The target, a putative DNA-binding protein or one domain of it: MIKLTTELQPGKIFYHVCGVNRTETKAGEITRYIVASGTHDVELGMLGVYSRKSPFFNVICEYENYHGEIDSYSSERSAHDMGVFKPGEKRSVHNLNRGFWTREEAEQFIKELQENKFSDPDDQAFADGLTPAEDFRRQQEFMDSYLDSCDYDYYDFDDGEK

The starting binder, a nanobody numbered sequentially rather than by an antibody scheme: QVQLVETGGGLVQAGGSLRLSCATSGFTMSNRFMGWYRQAPGKERELVASIYNEDLINYADSVKGRFTISRDNAKNTISLEMNSLKPDDTAVYYCNIFIIFSGDEKNWGQGTQVTVSS

Computed backbone of the complex, before any changes:
């Protein structure tokens, strides 16, 4: 199972799995994206205060509009929020979000989430460190990122507030 | 049904220029990620340039600075301006769209041959 890294190829389709609520029904949804760019650094922080650079990249999201036609929009995503790290970089992640180049790998990861048993020891270590309360809190803390990255489909993007 | 027709290829001397055009039909172009590909004999097809809009354009390293992709939604066309052509640019050039929604098989046209002589 080969997880996405920041070695991104524009035009490639990837399959993204949001790992929040891994023991509930929302775990296991696969979202398809088109890679629309390589990474670029975004400075995060306040002007005149501490700042850091974080990698971001662009995706194309397809959806069916109300006329039944296929339409799309571009979206800029935090690589780290999507679980996308540099090759060989240790994943100090606060989530179990993962991207894959094949649907079969994404489906395998869904099974790992549902069973709470991971073939990658780093994924297992992160999962073992999460309590149900921490998992729920992390979902709420990443509301915008969750709605962009982990939604059932593109319709929830407009209806993501609860 | 998606249809793609490539034109503008030909024989050109190294250092010369060509402009390829791709006429499209069977989809709404204005919100589509599209690209130009090329395939040299005995090699796999490779992405050369891609465009979603003016702010979201990518080029392969081998053509960056020499090729320019553009689109004209009113004419349902995308174009590839190729300058400073090299013999290594010799290939059949194809255009296509990136689709992931149901029925997302790529439909390749015949392509247009570009031959760069030294």
């Amino acid at each position: 199972m080969i997880k996405l890294t920041t070695e991104l190829q524009p035009g490639k389709i990837f399959y993204h799995v949001c790992g929040v609520n891994r023991t509930e029904t929302k775990a296991g949804e696969i979202t398809r994206y088109i890679v629309a760019s390589g990474t670029h650094d975004v400075e995060l922080g306040m002007l005149g205060v501490y700042s850091r650079k974080s990698p971001f990249f662009n995706v194309i999201c397809e959806y069916e509009n109300y006329h039944g036609e296929i339409d799309s929009y571009s979206s800029e995503r935090s690589a780290h929020d999507m679980g996308v790290f540099k090759p060989g970089e240790k994943r100090s992640v606060h989530n179990l979000n993962r991207g894959f180049w094949t649907r079969e790998e994404a489906e395998q990861f869904i099974k790992e989430l549902q069973e709470n048993k991971f073939s990658d020891p780093d994924d297992q270590a992160f999962a073992d460190g999460l309590t149900p309360a921490e998992d729920f809190r992390r979902q709420q803390e990443f509301m915008d990122s969750y709605l962009d990255s982990c939604d059932y489909d593109y319709y929830d993007f407009d209806d993501g507030e609860k | 049904q998606v249809q793609l027709v490539e034109t503008g290829g030909g024989l050109v001397q190294a250092g010369g220029s060509l402009r390829l055009s791709c006429a499209t039909s069977g989809f709404t172009m204005s919100n589509r990620f599209m690209g130009w590909y090329r395939q040299a004999p005995g090699k796999e097809r490779e992405l050369v340039a891609s465009i979603y809009n003016e702010d979201l354009i990518n080029y392969a390293d081998s053509v960056k600075g020499r090729f320019t992709i553009s689109r004209d939604n009113a004419k349902n066309t995308i174009s590839l301006e190729m300058n400073s052509l090299k013999p290594d640019d010799t290939a059949v050039y194809y255009c296509n769209i990136f689709i992931i929604f149901s029925g997302d098989e790529k439909n390749w046209g015949q392509g247009t041959q570009v031959t760069v002589s030294s």

The site is mostly β-strand, with a nonpolar patch around I13, I34 and I60, polar E62, D71 and S72 nearby, and loop residues P10, A36 and S37 alongside. All structures and outcomes here are computed, with binding judged from a modelled interface rather than measured. Each mutant is built on the reference, meaning the best design so far, which at first is the starting binder.

For N31H+S50D, we'd expect much weaker binding than the reference's. The binder's N31, in CDR1, hydrogen-bonds to target D71 and, through its backbone, to S72, while S50 in CDR2 only grazes target P10. The mutant has no reliable pose. Histidine may fit the amide's spot badly, or aspartate may put an unpartnered charge beside proline.

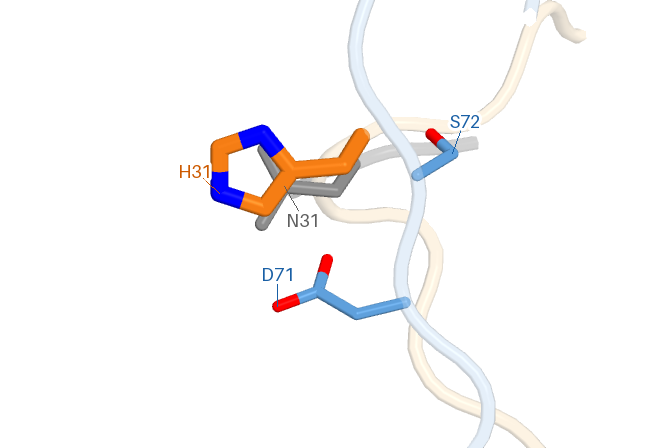
N31H overlaid on the earlier design's pose near target D71 and S72, with the old side chain gray, the new one orange and target residues blue. Here and below, any dashes link polar atoms that lie close in one sampled model; the text counts only contacts that most of the models share.

R32L+L56H+I100G makes a far poorer binder in the prediction, with no dependable placement on the target. The binder's R32 (CDR1) normally lies against target I70 and hydrogen-bonds to its backbone, and L56 (CDR2) rests on target A36 and N58. I100 (CDR3) nestles among target I13, R32, Y33, I34 and E62. Glycine leaves that space empty and loosens the loop, so it is my main suspect.

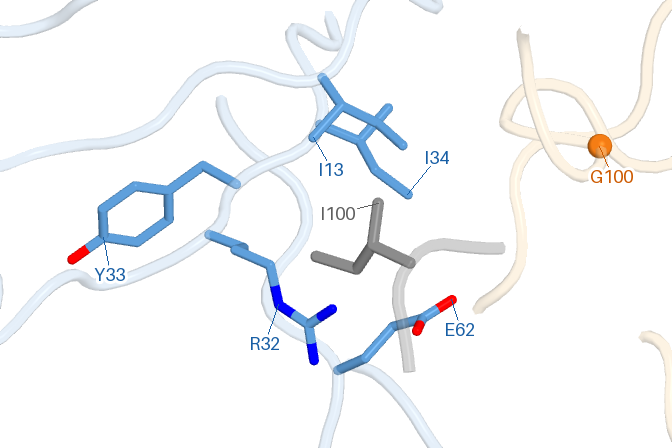
I100G overlaid on the earlier pose, with target I13, R32, Y33, I34 and E62.

Following Y52T+F98Q+F101Y, the binder is predicted to hold less tightly. In the reference, Y52 (CDR2) covers target I60 and S74 and hydrogen-bonds to S72. In CDR3, F98 sits on target G11 and I34, and F101 on Y63, E64 and I70. The new pose is uncertain, but shortening one aromatic and making the others more polar plausibly weakens the packing.

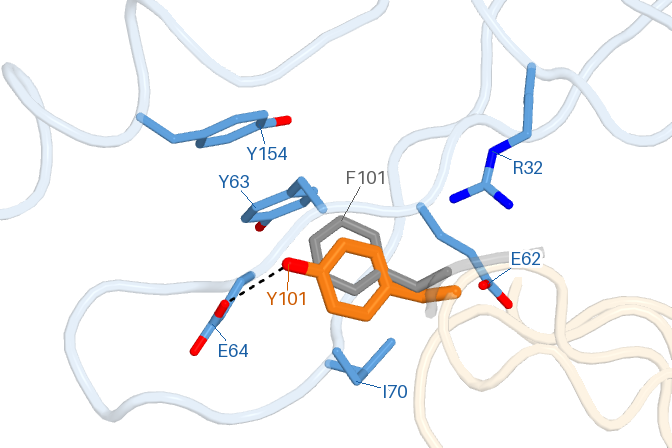
F101Y with target E62, Y63, E64 and I70.

The way I read the prediction, F33S+F98N is a large loss for binding. The binder's F33, in CDR1, spans target G11, I34, A36 and I60, sharing G11 and I34 with F98. No convincing complex emerges, perhaps because small polar side chains at both positions leave that greasy surface uncovered.

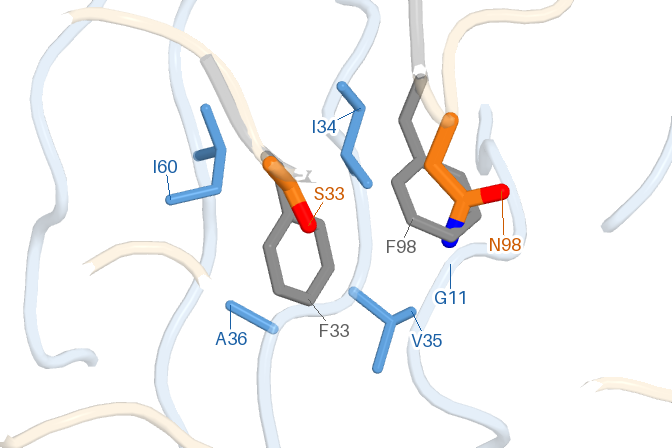
F33S+F98N overlaid on the earlier pose, with target G11, I34, A36 and I60.

The F33Y+I100L mutant should roughly keep the reference's predicted affinity. The binder's new Y33 holds target I34 and I60 but gives up G11 and A36, and F101 slips off target E64. L100 reproduces isoleucine's contacts, including backbone hydrogen bonds to target R32 and E62, which suggests either aliphatic shape fits. The reference stays.

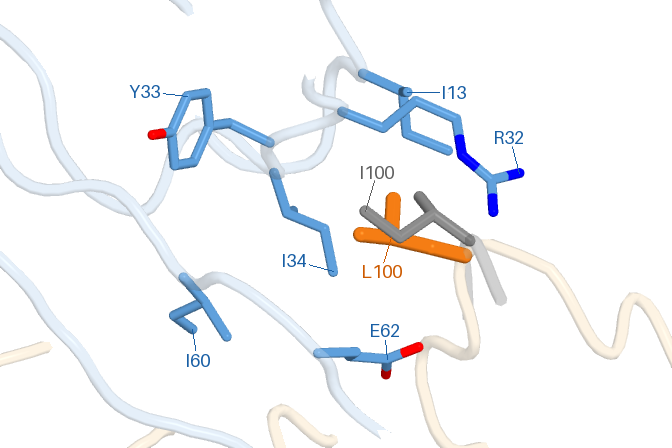
I100L among target I13, R32, Y33, I34 and E62.

With L56N+S102P, binding is expected to be far weaker, and the pose is unresolved. Asparagine offers a polar amide where leucine leans on target A36 and N58. The binder's S102 has no lasting target contact, but proline there could bend the neighboring CDR3 backbone, which hydrogen-bonds to the target. Either could be responsible.

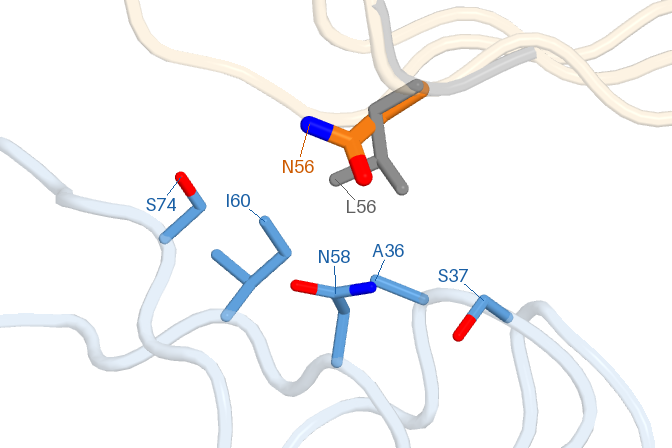
L56N overlaid on the earlier pose, near target A36, S37 and N58.

F33L+N58D+I99V is modelled as a poorer binder than the reference. The binder's N58, in CDR2, touches target P10 and hydrogen-bonds to the backbone of A36, where a carboxylate could be uncomfortable. Leucine shrinks the side chain over target I34 and I60, and valine trims a CDR3 residue that only brushes target I13 and E62. Without a trustworthy pose, I can't apportion the loss.

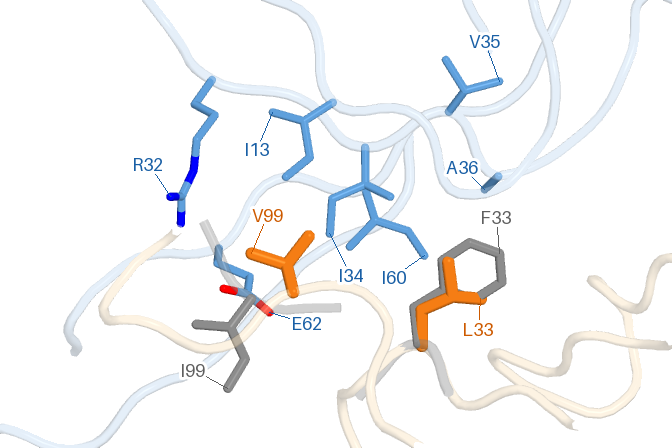
F33L+I99V with target I13, I34, A36, I60 and E62.

After S50N+Y52R+F101Y, the binder is expected to grip much less tightly, and it finds no settled position. Arginine replaces the flat ring over target I60 with a flexible, charged chain, which seems a poor match. Asparagine adds bulk near target P10, and tyrosine adds a hydroxyl to the ring beside target Y63 and I70. F101Y appears in both this mutant and an earlier loser, but never alone.

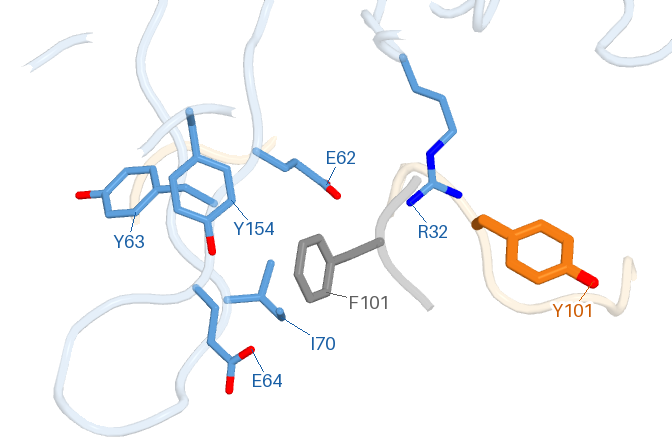
F101Y overlaid on the earlier pose, near target E62, Y63, E64 and I70.

As I see it, F33L+I99S is a predicted gain for binding. L33 retains only target I60, and the binder's I100 stops packing against target E62, but S99 now hydrogen-bonds to that glutamate. A hydroxyl plausibly suits the carboxylate better than isoleucine does. F33L is evidently tolerable here, which points to N58D or I99V in its earlier loss. This becomes the reference.

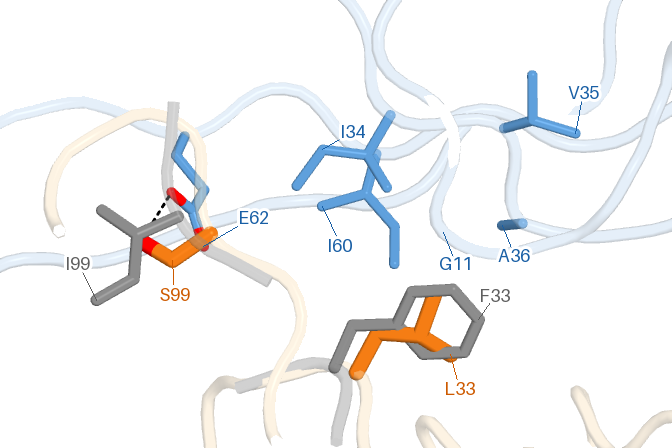
F33L+I99S with target I34, A36, I60 and E62.

The M29F+F98H+S102D mutant is predicted to gain a great deal of affinity. Position 29, in CDR1, has no persistent target contact before or after. H98 sits on target G11, just as F98 does by this stage, and D102 merely skims target I70. The contacts don't explain the gain, though a change in loop shape might. All three changes carry forward.

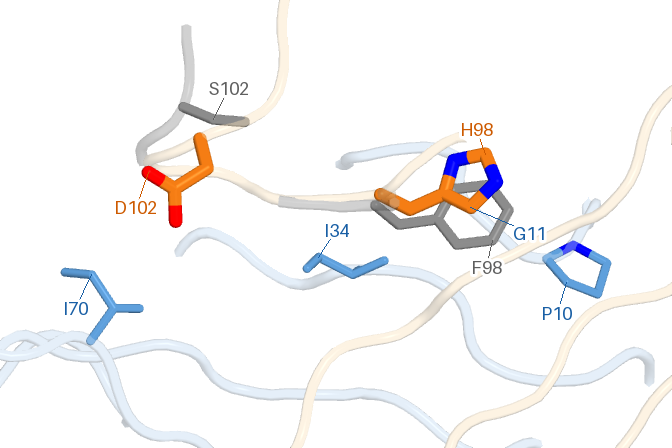
F98H+S102D with target P10, G11, I34 and I70.

For N53S+N58S+H98I, we'd expect stronger binding than the reference's. CDR2 position 53 stays clear of the target. S58 keeps target P10 but loses the hydrogen bond to A36, so that bond looks dispensable. I98 takes over on target G11, and the binder's I100 picks up packing against target Y33. Better seating of CDR3 may be the reason, though no single change can claim it. This is the new reference.

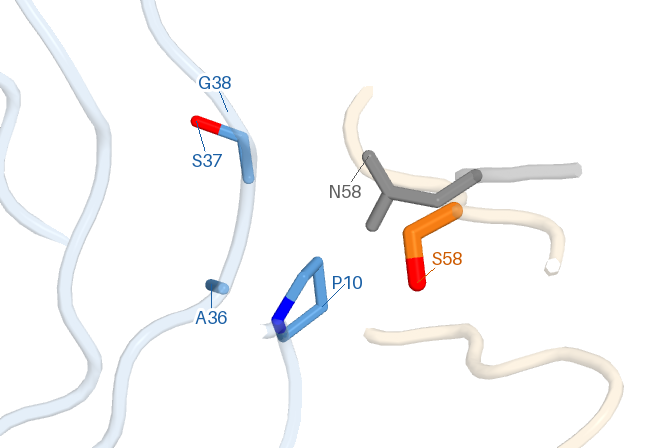
N58S near target P10, A36 and S37.

R32I+Y52F+S99N is predicted to be a poorer binder than the reference. By now the binder's R32 forms a salt bridge with target E62 and packs against I70, whereas isoleucine just grazes target S72. N99 loses serine's hydrogen bond to E62. F52 keeps the ring on target I60, Y73 and S74 but drops the hydrogen bonding to S72. Elsewhere, I100 regains packing on target E62 and F101 leaves target Y63. Stripping E62 of these polar partners seems the likeliest cost.

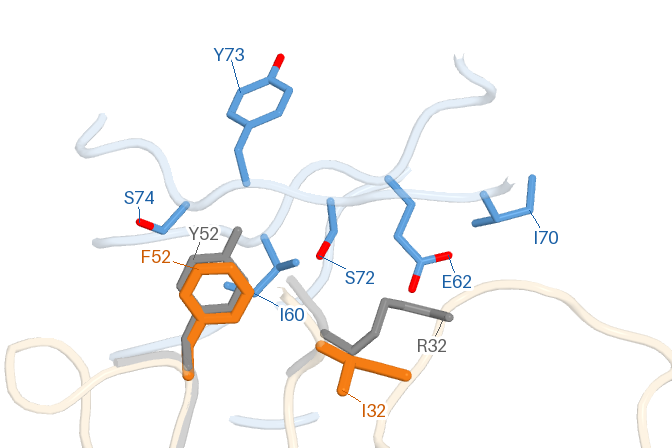
R32I+Y52F with target I60, E62, I70, S72, Y73 and S74.

Following S58I+I98S+S99R, predicted binding falls sharply and no credible pose remains. Isoleucine may crowd target P10, and serine may be too small to cover target G11. Arginine could in principle pair with target E62, but it may not fit where serine does, especially with the binder's R32 already there.

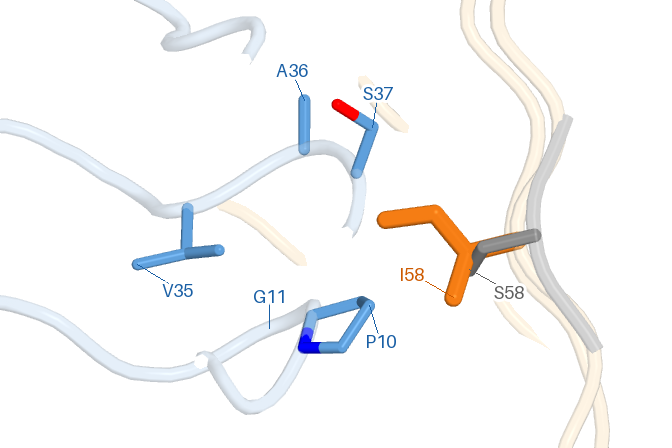
S58I overlaid on the earlier pose, near target P10, A36 and S37.

To my eye, Y52F+D102G+E105D is a non-event for predicted binding. F52 again keeps its packing and loses the bonds to target S72, G102 gives up a faint touch on target I70, and CDR3 position 105 remains out of contact. The binder's T28 and R32 gain hydrogen bonds to target E69 and the I70 backbone, respectively, while F101 loses target Y63. The ring at 52 seems to matter more than its hydroxyl, although the new bonds may be compensating. The reference is unchanged.

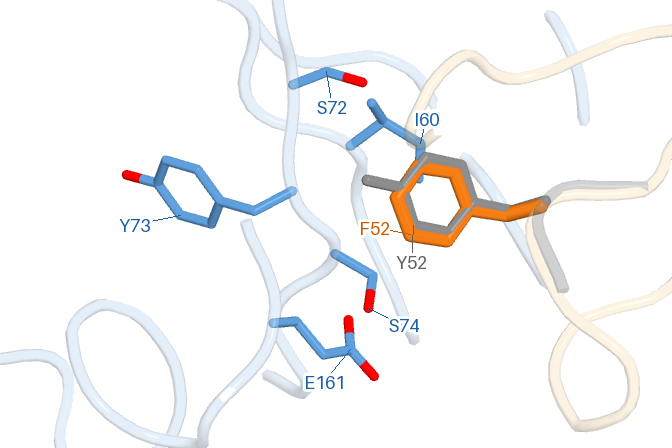
Y52F with target I60, S72, Y73 and S74.

The T28R+I100F+F101S mutant is expected to lose affinity. In CDR1, R28 trades a slight touch on target E69 for a salt bridge with D71, and F100 keeps isoleucine's contacts while adding packing on target E62. S101, however, abandons phenylalanine's contacts with target E62, Y63 and I70. Losing that ring probably outweighs the additions.

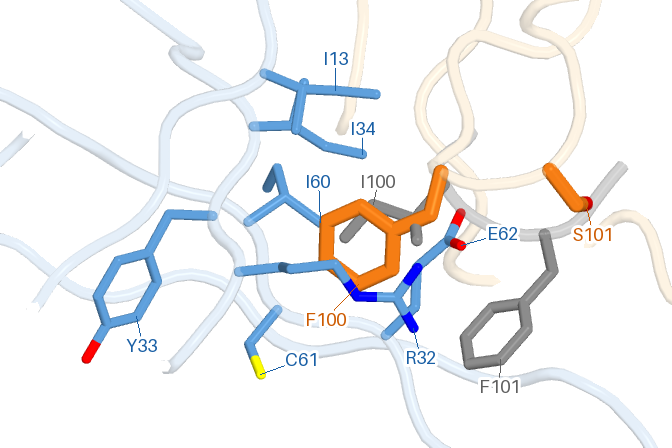
I100F+F101S with target I13, R32, Y33, I34 and E62.

The best design overall comes from the N53S+N58S+H98I step and carries M29F+F33L+N53S+N58S+F98I+I99S+S102D relative to the start. Its modelled interface is confident, and its predicted binding is far stronger than the starting binder's.

Final sequence: QVQLVETGGGLVQAGGSLRLSCATSGFTFSNRLMGWYRQAPGKERELVASIYSEDLISYADSVKGRFTISRDNAKNTISLEMNSLKPDDTAVYYCNIISIFDGDEKNWGQGTQVTVSS

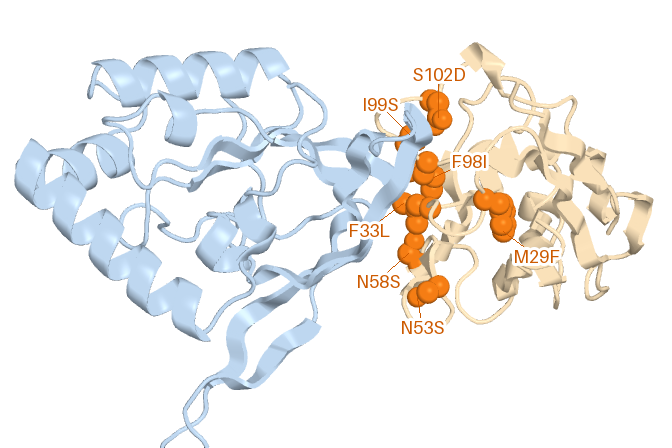
The whole final complex, with the target pale blue, the binder pale orange and side chains that differ from the start as orange spheres.

Bearing in mind that no change is tested alone, the predictions favor nonpolar packing with well-placed polar partners for target E62. On the binder, that means isoleucine or leucine at 100 against target I13, R32, Y33 and I34, phenylalanine at 101 against target Y63 and I70, and an aromatic ring at 52 over target I60. The binder's R32 and S99 serve E62, and its N31 serves target D71 and S72.

Around that core, they favor leucine at binder positions 33 and 56, a small neutral residue at 58 by target P10, and a sizeable side chain at 98 over target G11. F29 and D102 are worth keeping because they arrive with the largest predicted gain, even though it is unexplained. The changes to avoid are those seen only in predicted losses, especially glycine at 100, serine at 33 or 101, proline at 102, a non-aromatic residue at 52, a polar one at 56, and anything that removes E62's polar partners.